Designing a nanobody against a Rhizobium DUF6894 protein

The target is a DUF6894 domain-containing protein from an unclassified Rhizobium, and the sequence may represent just one domain of it. The binder is a nanobody of 118 residues.

Target sequence: MPRYFFDLHRVDSELFDDEGTEFGKPDDAVIEAEVAILEFFVESFKMSKEFDLVGIRICDAAGVLVREVSSRDILANLISPEVISI

Starting nanobody: QVQLQESGGGLVQAGGSLRLSCAASGSTLPINVMGWYRQAPGKEREFVAAINDKRTPDYADSVKGRFTISRDNAKNTVYLQMNSLKPEDTAVYYCAVRYYSRDGKVYWGQGTQVTVSS

Structure prediction before any mutation:
């Protein structure tokens, strides 16, 4: 079963996933990344911290991009574009 | 400025072995991960193997037990030992390297042909 790596793309940094997680299909990895973005947003809000996660890059073990999930796209359905100033 | 020099491809009989090498140069950044992809005629490019900077390998299911990836961090070189080769391993093999960089860019080699005859 393929292993996918969830690299966190922040405003001023990149955190590479060294462990990875196995999924049967890329779409399942995308769902996991979407959930993670929502969890980051909720945590930032609860902690009164600036939300700085631009997105999650889903890569294979060699770091090759398979899919990219944008925080802006995920949050657009929940929050007015005018409130999301980034 | 980043350059990848691949070598070791060729023609081999089924059941045989080859060893691929790829040396990376042209960056002062440390290398995050090195790996190999392959593409057979008429097929999509596929992941073969990768090894991170702690020498933790990962393999496609189709090559597990037959292929071994290793790296020499002092030489910025990755190796792929390919044993028990099958005709379905016939492909162009590409080296891939990702440095510790903010953009996560992957650099690709030009490819080396591996042909496994029956």
């Amino acid at each position: 079963m393929p292993r996918y790596f969830f690299d966190l793309h922040r405003v001023d940094s990149e955190l590479f996933d060294d462990e990875g997680t196995e999924f049967g299909k890329p779409d399942d990895a995308v769902i996991e990344a979407e959930v993670a973005i929502l969890e980051f947003f909720v945590e930032s809000f609860k902690m009164s911290k600036e939300f700085d996660l631009v997105g999650i890059r889903i890569c294979d073990a060699a770091g090759v991009l398979v899919r990219e999930v944008s925080s802006r796209d995920i949050l657009a359905n929940l929050i007015s574009p005018e409130v999301i100033s980034i | 400025q980043v350059q990848l020099q691949e070598s070791g491809g060729g023609l081999v009989q089924a059941g045989g072995s080859l060893r691929l090498s790829c040396a990376a140069s042209g960056s002062t950044l440390p290398i995050n991960v090195m790996g190999w992809y392959r593409q057979a005629p008429g097929k999509e490019r596929e992941f073969v193997a990768a090894i991170n900077d702690k020498r933790t390998p990962d393999y496609a299911d189709s090559v597990k037990g037959r292929f071994t990836i290793s790296r020499d961090n002092a030489k910025n070189t990755v190796y792929l030992q390919m044993n028990s080769l099958k005709p379905e391993d016939t492909a162009v093999y590409y080296c891939a390297v990702r440095y510790y960089s903010r953009d996560g860019k992957v650099y690709w080699g030009q490819g080396t042909q591996v042909t496994v005859s029956s």

The site spans several target strands and neighbouring loops. At the outset, the nanobody's framework and CDR loops gather around the target loop from Asp60 to Val64, while CDR1 and CDR3 also meet target Phe16. Numbering runs sequentially along each chain and follows no antibody scheme.

All structures and binding effects here are computed, and none has been measured. Each mutant is made from the baseline, the best design so far, and compared with it. Substitutions are always in the binder.

1. Aspartate stands in place of Asn32, alanine in place of Val33 and threonine in place of Ser101. In CDR1, Asn32 lies against target Phe16 and Val33 against target Ala62, while Ser101 in CDR3 grazes target Glu14 and Phe16. What verdict would you give this mutant? Result: Unfavourable; predicted binding goes down. No reliable pose emerges, and the baseline stays. A new negative charge may suit this acidic region poorly, but the three effects cannot be separated.

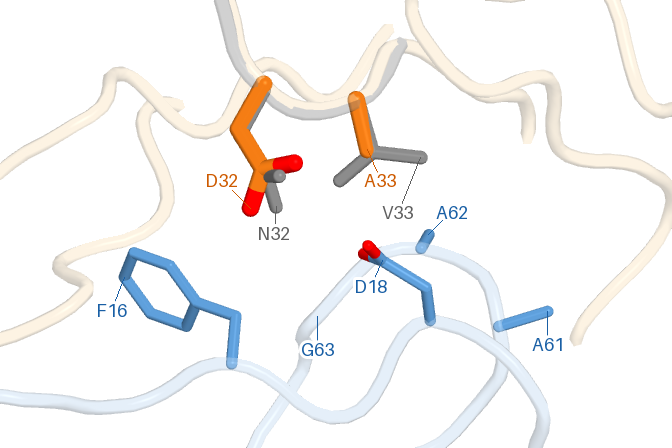
Asp32 and Ala33, overlaid on the baseline pose near target Phe16 and Ala62, with old side chains gray, new ones orange and target residues blue. Here and below, any dashes link polar atoms that lie close in one sampled model; a bond that most other predictions lack is treated as absent in the text.

2. CDR3 takes leucine in place of Tyr100, which rests on target Phe16, and serine in place of Gly104, which brushes target Arg57 and Gly63. Does this pair impair binding? Result: Yes, predicted binding is impaired. The mutant's placement is uncertain. Losing a ring-to-ring contact or crowding the glycine's space could each be responsible.

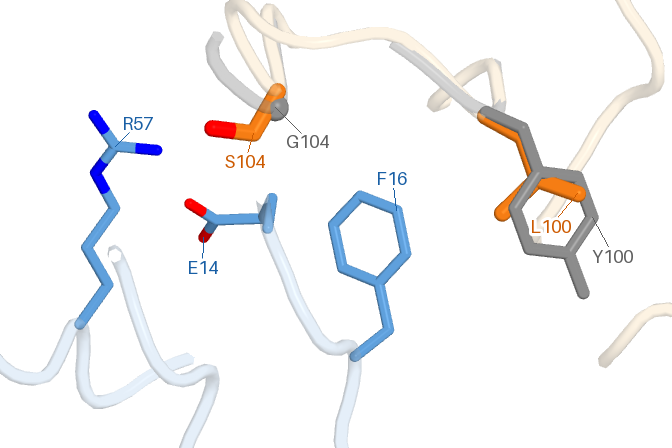
Leu100 and Ser104, overlaid on the baseline pose near target Glu14, Phe16 and Arg57.

3. The only substitution is lysine in place of Gly104, the light contact with target Arg57 and Gly63. Is it likely to make the binder stickier? Result: No, it is predicted to be less sticky. No dependable binding arrangement is found. Since the serine mutant also loses ground, this position may need glycine's small size or backbone freedom.

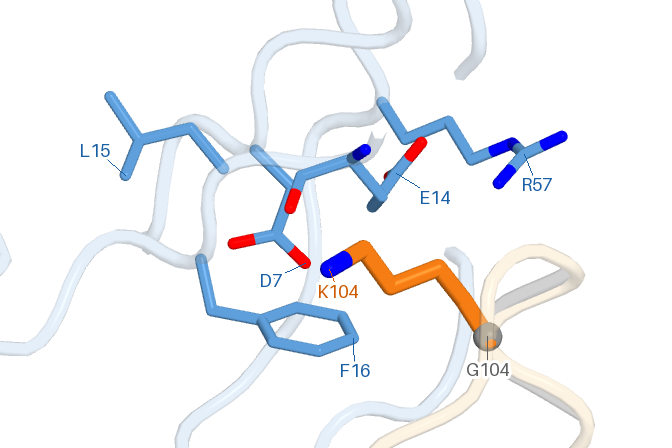
Lys104, overlaid on the baseline pose near target Asp7, Glu14, Phe16 and Arg57.

4. CDR2 takes glycine in place of Arg55, which has no lasting target contact, and tyrosine in place of Asp58, which sits against target Ala61. How does this mutant compare with the baseline? Result: It is predicted to bind better and becomes the baseline. Tyr58 keeps the Ala61 contact and also reaches target Arg3 and Phe5, while Gly55 makes no steady contact. The broad ring plausibly covers surface that aspartate cannot, though neither substitution is tried alone.

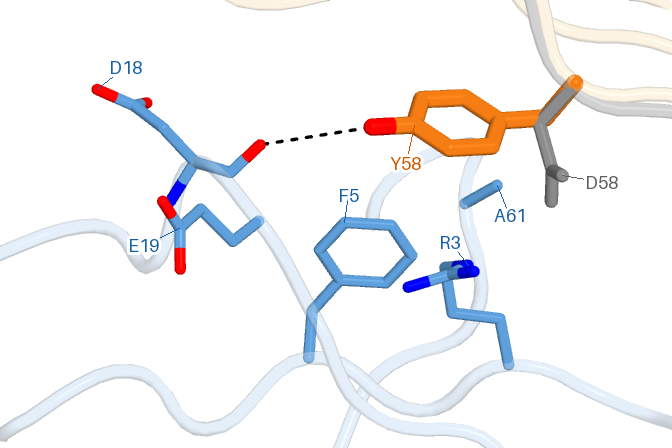
Tyrosine in place of Asp58, with target Arg3, Phe5 and Ala61.

5. This mutant has serine in place of Asn32, phenylalanine in place of Tyr58 and tryptophan in place of Arg98. Asn32 now only skims target Phe16, and Tyr58 covers target Arg3, Phe5 and Ala61. Arg98, in CDR3, forms a salt bridge with target Asp7 and leans on Phe16 and Gly63. Weaker or stronger? Result: Much weaker, by prediction. There is no trustworthy pose. The lost salt bridge is a likely contributor, since tryptophan offers bulk but no charge.

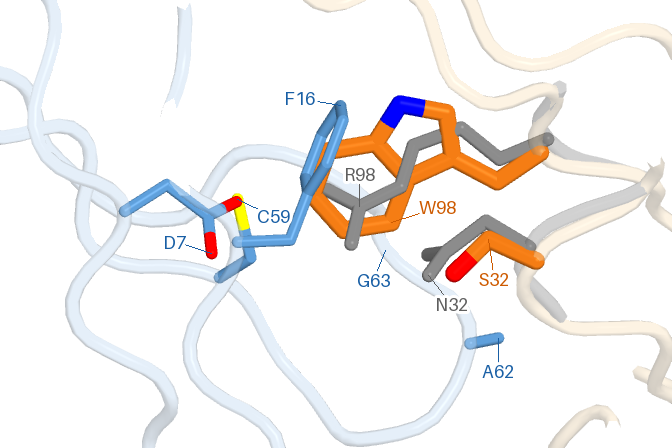
Trp98 and Ser32, overlaid on the baseline pose near target Asp7, Phe16 and Gly63.

6. CDR3 takes lysine in place of Tyr100, the partner of target Phe16, and isoleucine in place of Val106, which lies against target Gly63 and Val64. Is this mutant a poorer binder than the baseline? Result: Yes, it is predicted to be poorer. Ile106 keeps both contacts, but Lys100 hardly reaches Phe16, and binder Arg102 loses a hydrogen bond to target His9. A flexible, charged chain probably covers Phe16 less well than a ring does.

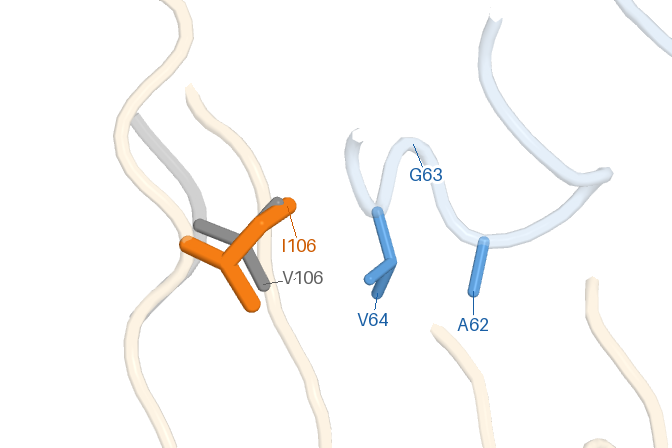
Isoleucine in place of Val106, with target Ala62, Gly63 and Val64.

7. Threonine stands in place of Lys54, and serine in place of Asp103. In the baseline, Lys54 of CDR2 forms a salt bridge with target Asp18, and Asp103 of CDR3 hydrogen-bonds through its backbone to target Arg57. What is your verdict? Result: Unfavourable; computed binding falls. Thr54 has no steady partner, and Ser103 only grazes Arg57. Binder Asn32 settles onto target Phe16 and binder Arg102 onto target Asp12, but these gains apparently cannot offset the lost polar contacts.

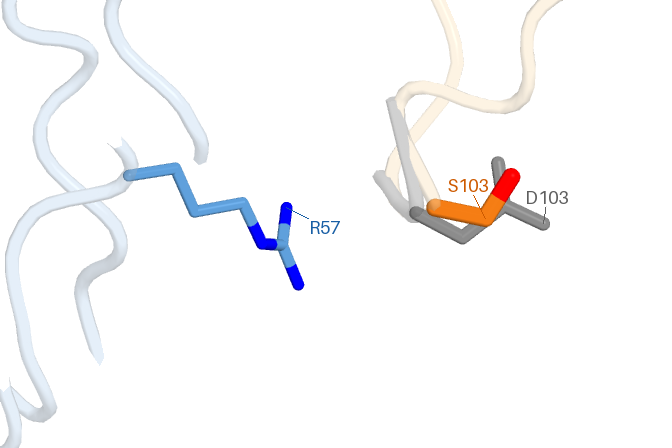
Serine in place of Asp103, with target Arg57.

8. CDR3 takes tryptophan in place of Tyr100, beside target Phe16, and lysine in place of Asp103, whose backbone bonds to target Arg57. Is binding impaired? Result: Yes, predicted binding is severely impaired. The mutant cannot be placed with confidence. Reversing the charge near Arg57 may cause repulsion, and the larger ring may not fit.

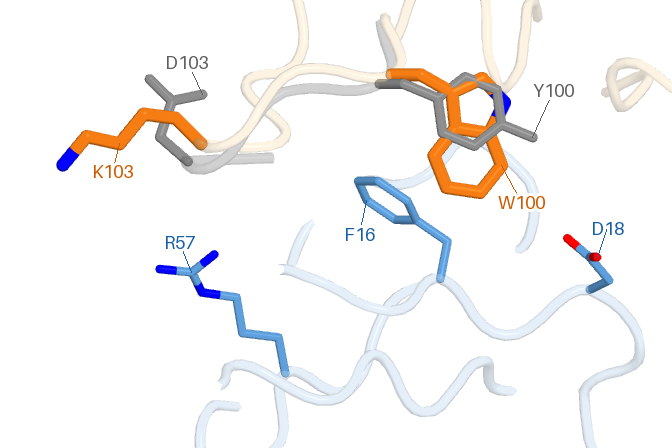
Trp100 and Lys103, overlaid on the baseline pose near target Phe16, Asp18 and Arg57.

9. Here isoleucine stands in place of Val33, asparagine in place of Tyr99 and tyrosine in place of Ser101. Val33 meets target Ala62. In CDR3, Tyr99 and Ser101 both brush target Phe16, and Ser101 also brushes Glu14. Is the binder likely to be stickier? Result: No, it is predicted to be far less sticky. No convincing pose appears, and the modest original contacts do not explain so large a drop. Crowding or a changed CDR3 shape is possible.

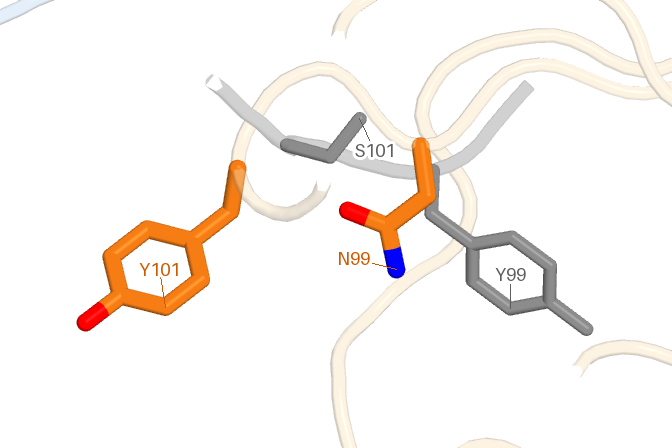
Tyr101 and Asn99, overlaid on the baseline pose, with no target residue close enough to draw.

10. This mutant has leucine in place of Asn32, alanine in place of Val33 and proline in place of Arg102. The first two positions meet target Phe16, lightly, and Ala62. Arg102, in CDR3, rests on target His9 and hydrogen-bonds to it, to the backbone of target Arg10 and Val11, and through its own backbone to target Arg57. How does the mutant compare with the baseline? Result: It is predicted to bind far worse. Its pose is unresolved. Proline is the leading suspect, since it cannot donate hydrogen bonds and constrains the loop.

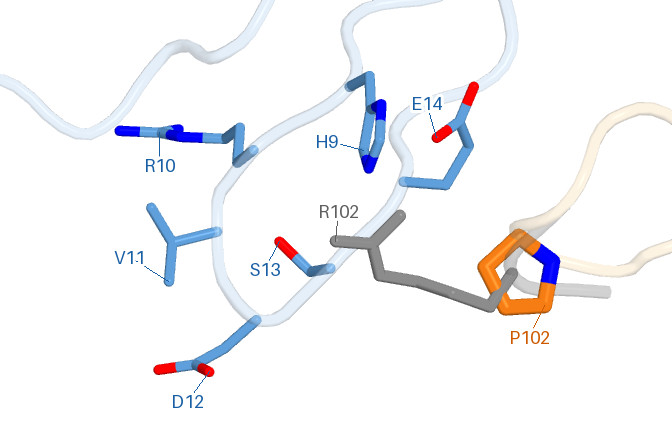
Proline in place of Arg102, with target residues His9 through Glu14.

11. CDR3 takes asparagine in place of Gly104, which skims target Phe16, Arg57 and Gly63, and threonine in place of Val106, which rests on target Gly63 and Val64. Weaker or stronger? Result: Far weaker in the prediction. No reliable complex is modelled. The loss fits the other replacements of Gly104, and threonine may add a penalty by bringing a hydroxyl to a nonpolar contact.

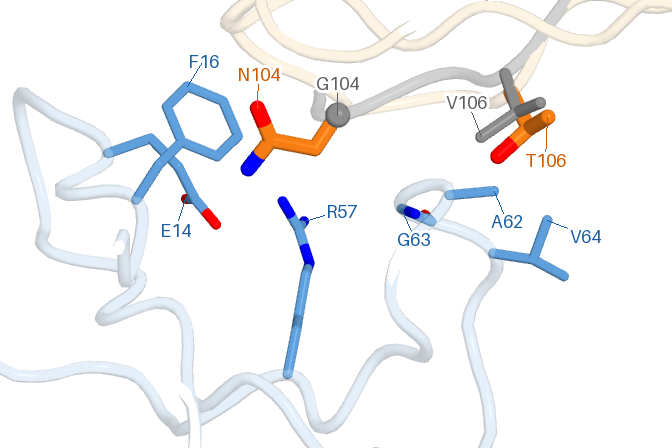
Asn104 and Thr106, overlaid on the baseline pose near target Phe16, Arg57, Gly63 and Val64.

12. Leucine stands in place of Asn52, valine in place of Tyr58 and glutamate in place of Asp103. Asn52, in CDR2, just reaches target Asp18. Tyr58 covers target Arg3, Phe5 and Ala61, and the Asp103 backbone bonds to target Arg57. Is this a poorer binder than the baseline? Result: Yes, it is expected to be much poorer. Its position on the target is uncertain. Valine is probably too short to span tyrosine's patch, though the other substitutions may share the blame.

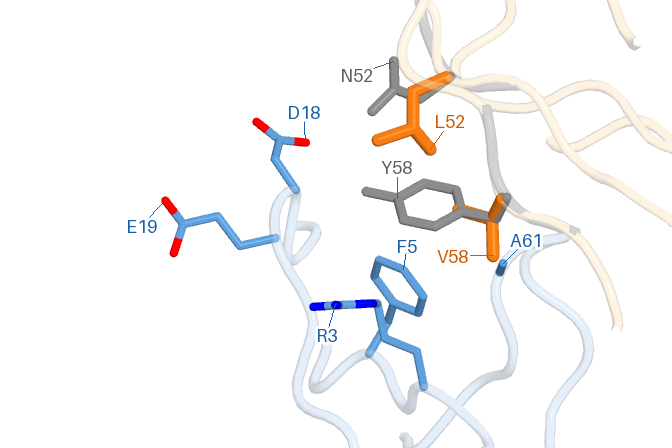
Val58 and Leu52, overlaid on the baseline pose near target Arg3, Phe5, Asp18 and Ala61.

13. The single substitution is tryptophan in place of Arg102, which hydrogen-bonds to target His9, Arg10, Val11 and Arg57. What verdict would you give it? Result: Unfavourable; predicted binding goes down. Trp102 lies against target His9 and Ser13, but the hydrogen bonds disappear. As the proline mutant also suggests, this target loop seems to favour arginine's hydrogen-bond donors over nonpolar contact.

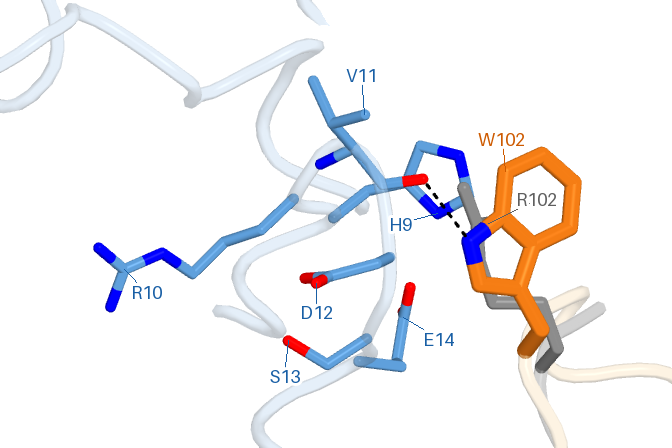
Tryptophan in place of Arg102, with target residues His9 through Glu14.

14. CDR3 takes tryptophan in place of Tyr100, which rests on target Phe16, and aspartate in place of Ser101, which grazes target Glu14 and Phe16. Does this pair impair binding? Result: Yes, predicted binding is greatly impaired. No dependable pose is found. Aspartate may be repelled by Glu14. Both mutants carrying Trp100 fare badly, but each also alters a charge, so the ring's own effect remains unknown.

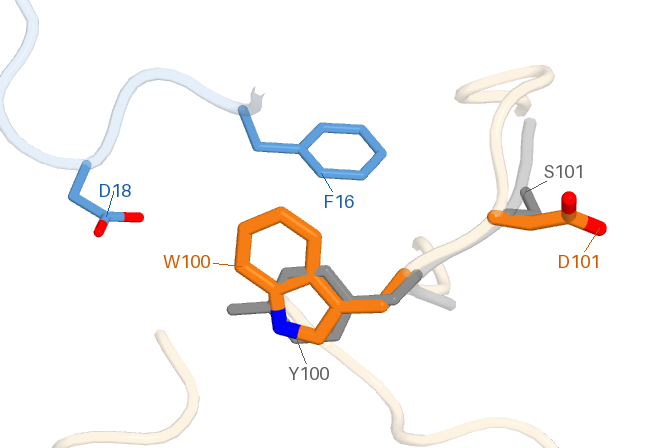
Trp100 and Asp101, overlaid on the baseline pose near target Phe16 and Asp18.

15. CDR3 takes asparagine in place of Arg98, phenylalanine in place of Tyr99 and tryptophan in place of Asp103. Arg98 pairs with target Asp7 and touches Phe16 and Gly63, Tyr99 skims target Phe16, and the Asp103 backbone bonds to target Arg57. Is the binder likely to be stickier? Result: No, it is predicted to be much less sticky. The mutant has no credible pose. As in mutant 5, the charge facing Asp7 is gone, which may account for part of the drop.

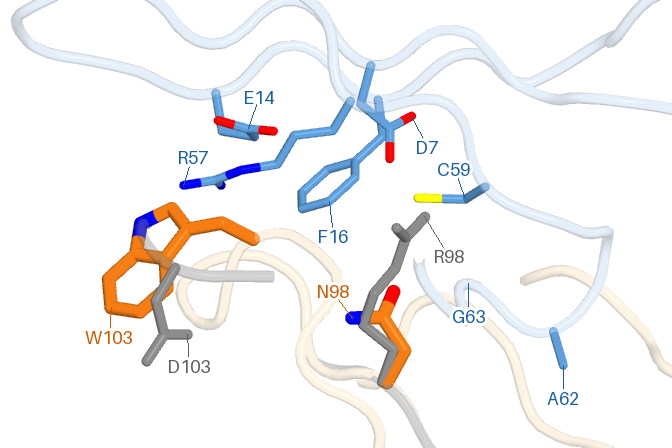
Asn98 and Trp103, overlaid on the baseline pose near target Asp7, Phe16 and Arg57.

16. This mutant has leucine in place of Asn32, arginine in place of Asn52 and isoleucine in place of Lys105. The asparagines lightly touch target Phe16 and Asp18, respectively, and Lys105 in CDR3 has no lasting contact. How does it compare with the baseline? Result: It is predicted to bind better and becomes the baseline. Leu32 packs against Phe16, Arg52 lies on target Phe5 and hydrogen-bonds to the backbone of target Asp17 and Ala61, and Ile105 has no steady partner. Binder Arg102 gains contact with target Asp12. Meanwhile, binder Arg98 leaves Phe16 and nears the like charge of target Arg57, and binder Asp103 loses its bond to Arg57. The new packing and hydrogen bonds probably outweigh these costs, though no substitution is isolated.

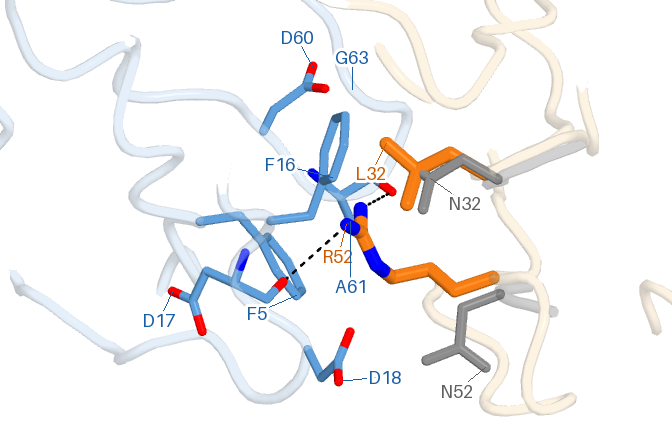
Leu32 and Arg52 in place of asparagines, with target Phe5, Phe16, Asp17 and Ala61.

17. The lone substitution is alanine in place of Val33, which sits against target Ala62. Weaker or stronger? Result: Stronger, as predicted by the model, and this mutant becomes the baseline. Ala33 still meets Ala62, while binder Phe47 loses contact with that residue and binder Arg102 loses its hydrogen bond to target His9. The contacts do not explain the gain, although a smaller side chain may ease a tight fit. Ala33 also appears in mutants 1 and 10, whose losses may therefore reflect their other substitutions or the earlier baseline.

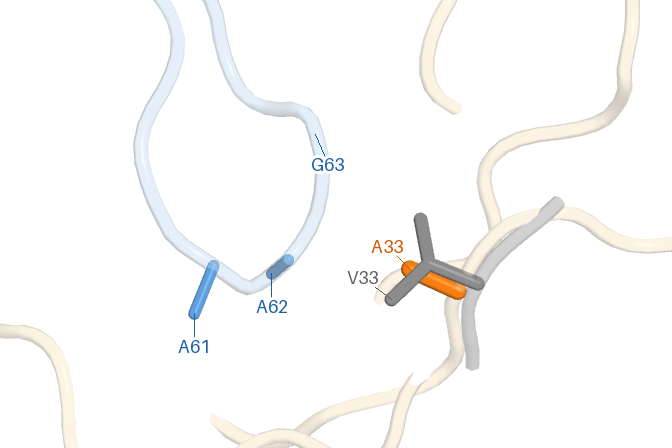
Alanine in place of Val33, with target Ala61, Ala62 and Gly63.

Mutant 17 is the best design overall, carrying Leu32, Ala33, Arg52, Gly55, Tyr58 and Ile105. It is predicted to bind far better than the starting nanobody, and its modelled interface is of moderate confidence.

Final nanobody: QVQLQESGGGLVQAGGSLRLSCAASGSTLPILAMGWYRQAPGKEREFVAAIRDKGTPYYADSVKGRFTISRDNAKNTVYLQMNSLKPEDTAVYYCAVRYYSRDGIVYWGQGTQVTVSS

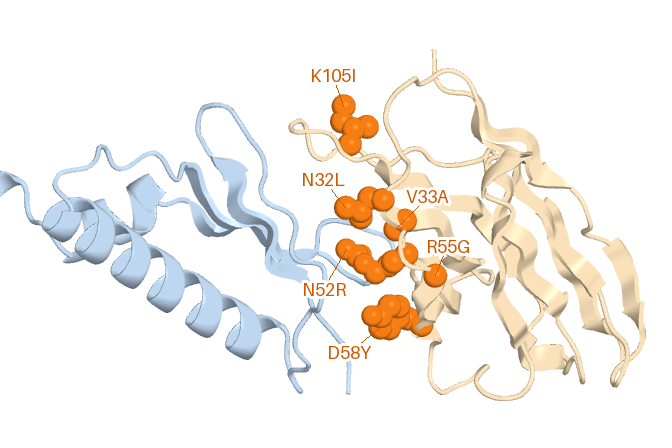
The final complex, with the target pale blue, the binder pale orange and side chains that differ from the start as orange spheres.

The predictions favour a close, largely nonpolar fit around target Ala61, Ala62 and Val64. Binder Ala33, Phe47, Ala50, Val106 and Trp108 supply it, along with Tyr37, which also hydrogen-bonds to target Asp60. They favour leucine at binder position 32 and tyrosine at 100 against target Phe16, and tyrosine at 58 across target Arg3, Phe5 and Ala61.

Around this core, the predictions favour long, positively charged binder side chains: Arg98 for target Asp7, Lys54 for target Asp18, Arg52 for the backbone of target Asp17 and Ala61, and Arg102 for the backbone of target Arg10 and Val11. They weigh against replacing Arg102 or Gly104, both tested singly. Less certainly, because these changes come in groups, they disfavour removing the salt bridges, replacing Tyr58, Tyr100 or Asp103, and adding negative charge at binder positions 32 or 101.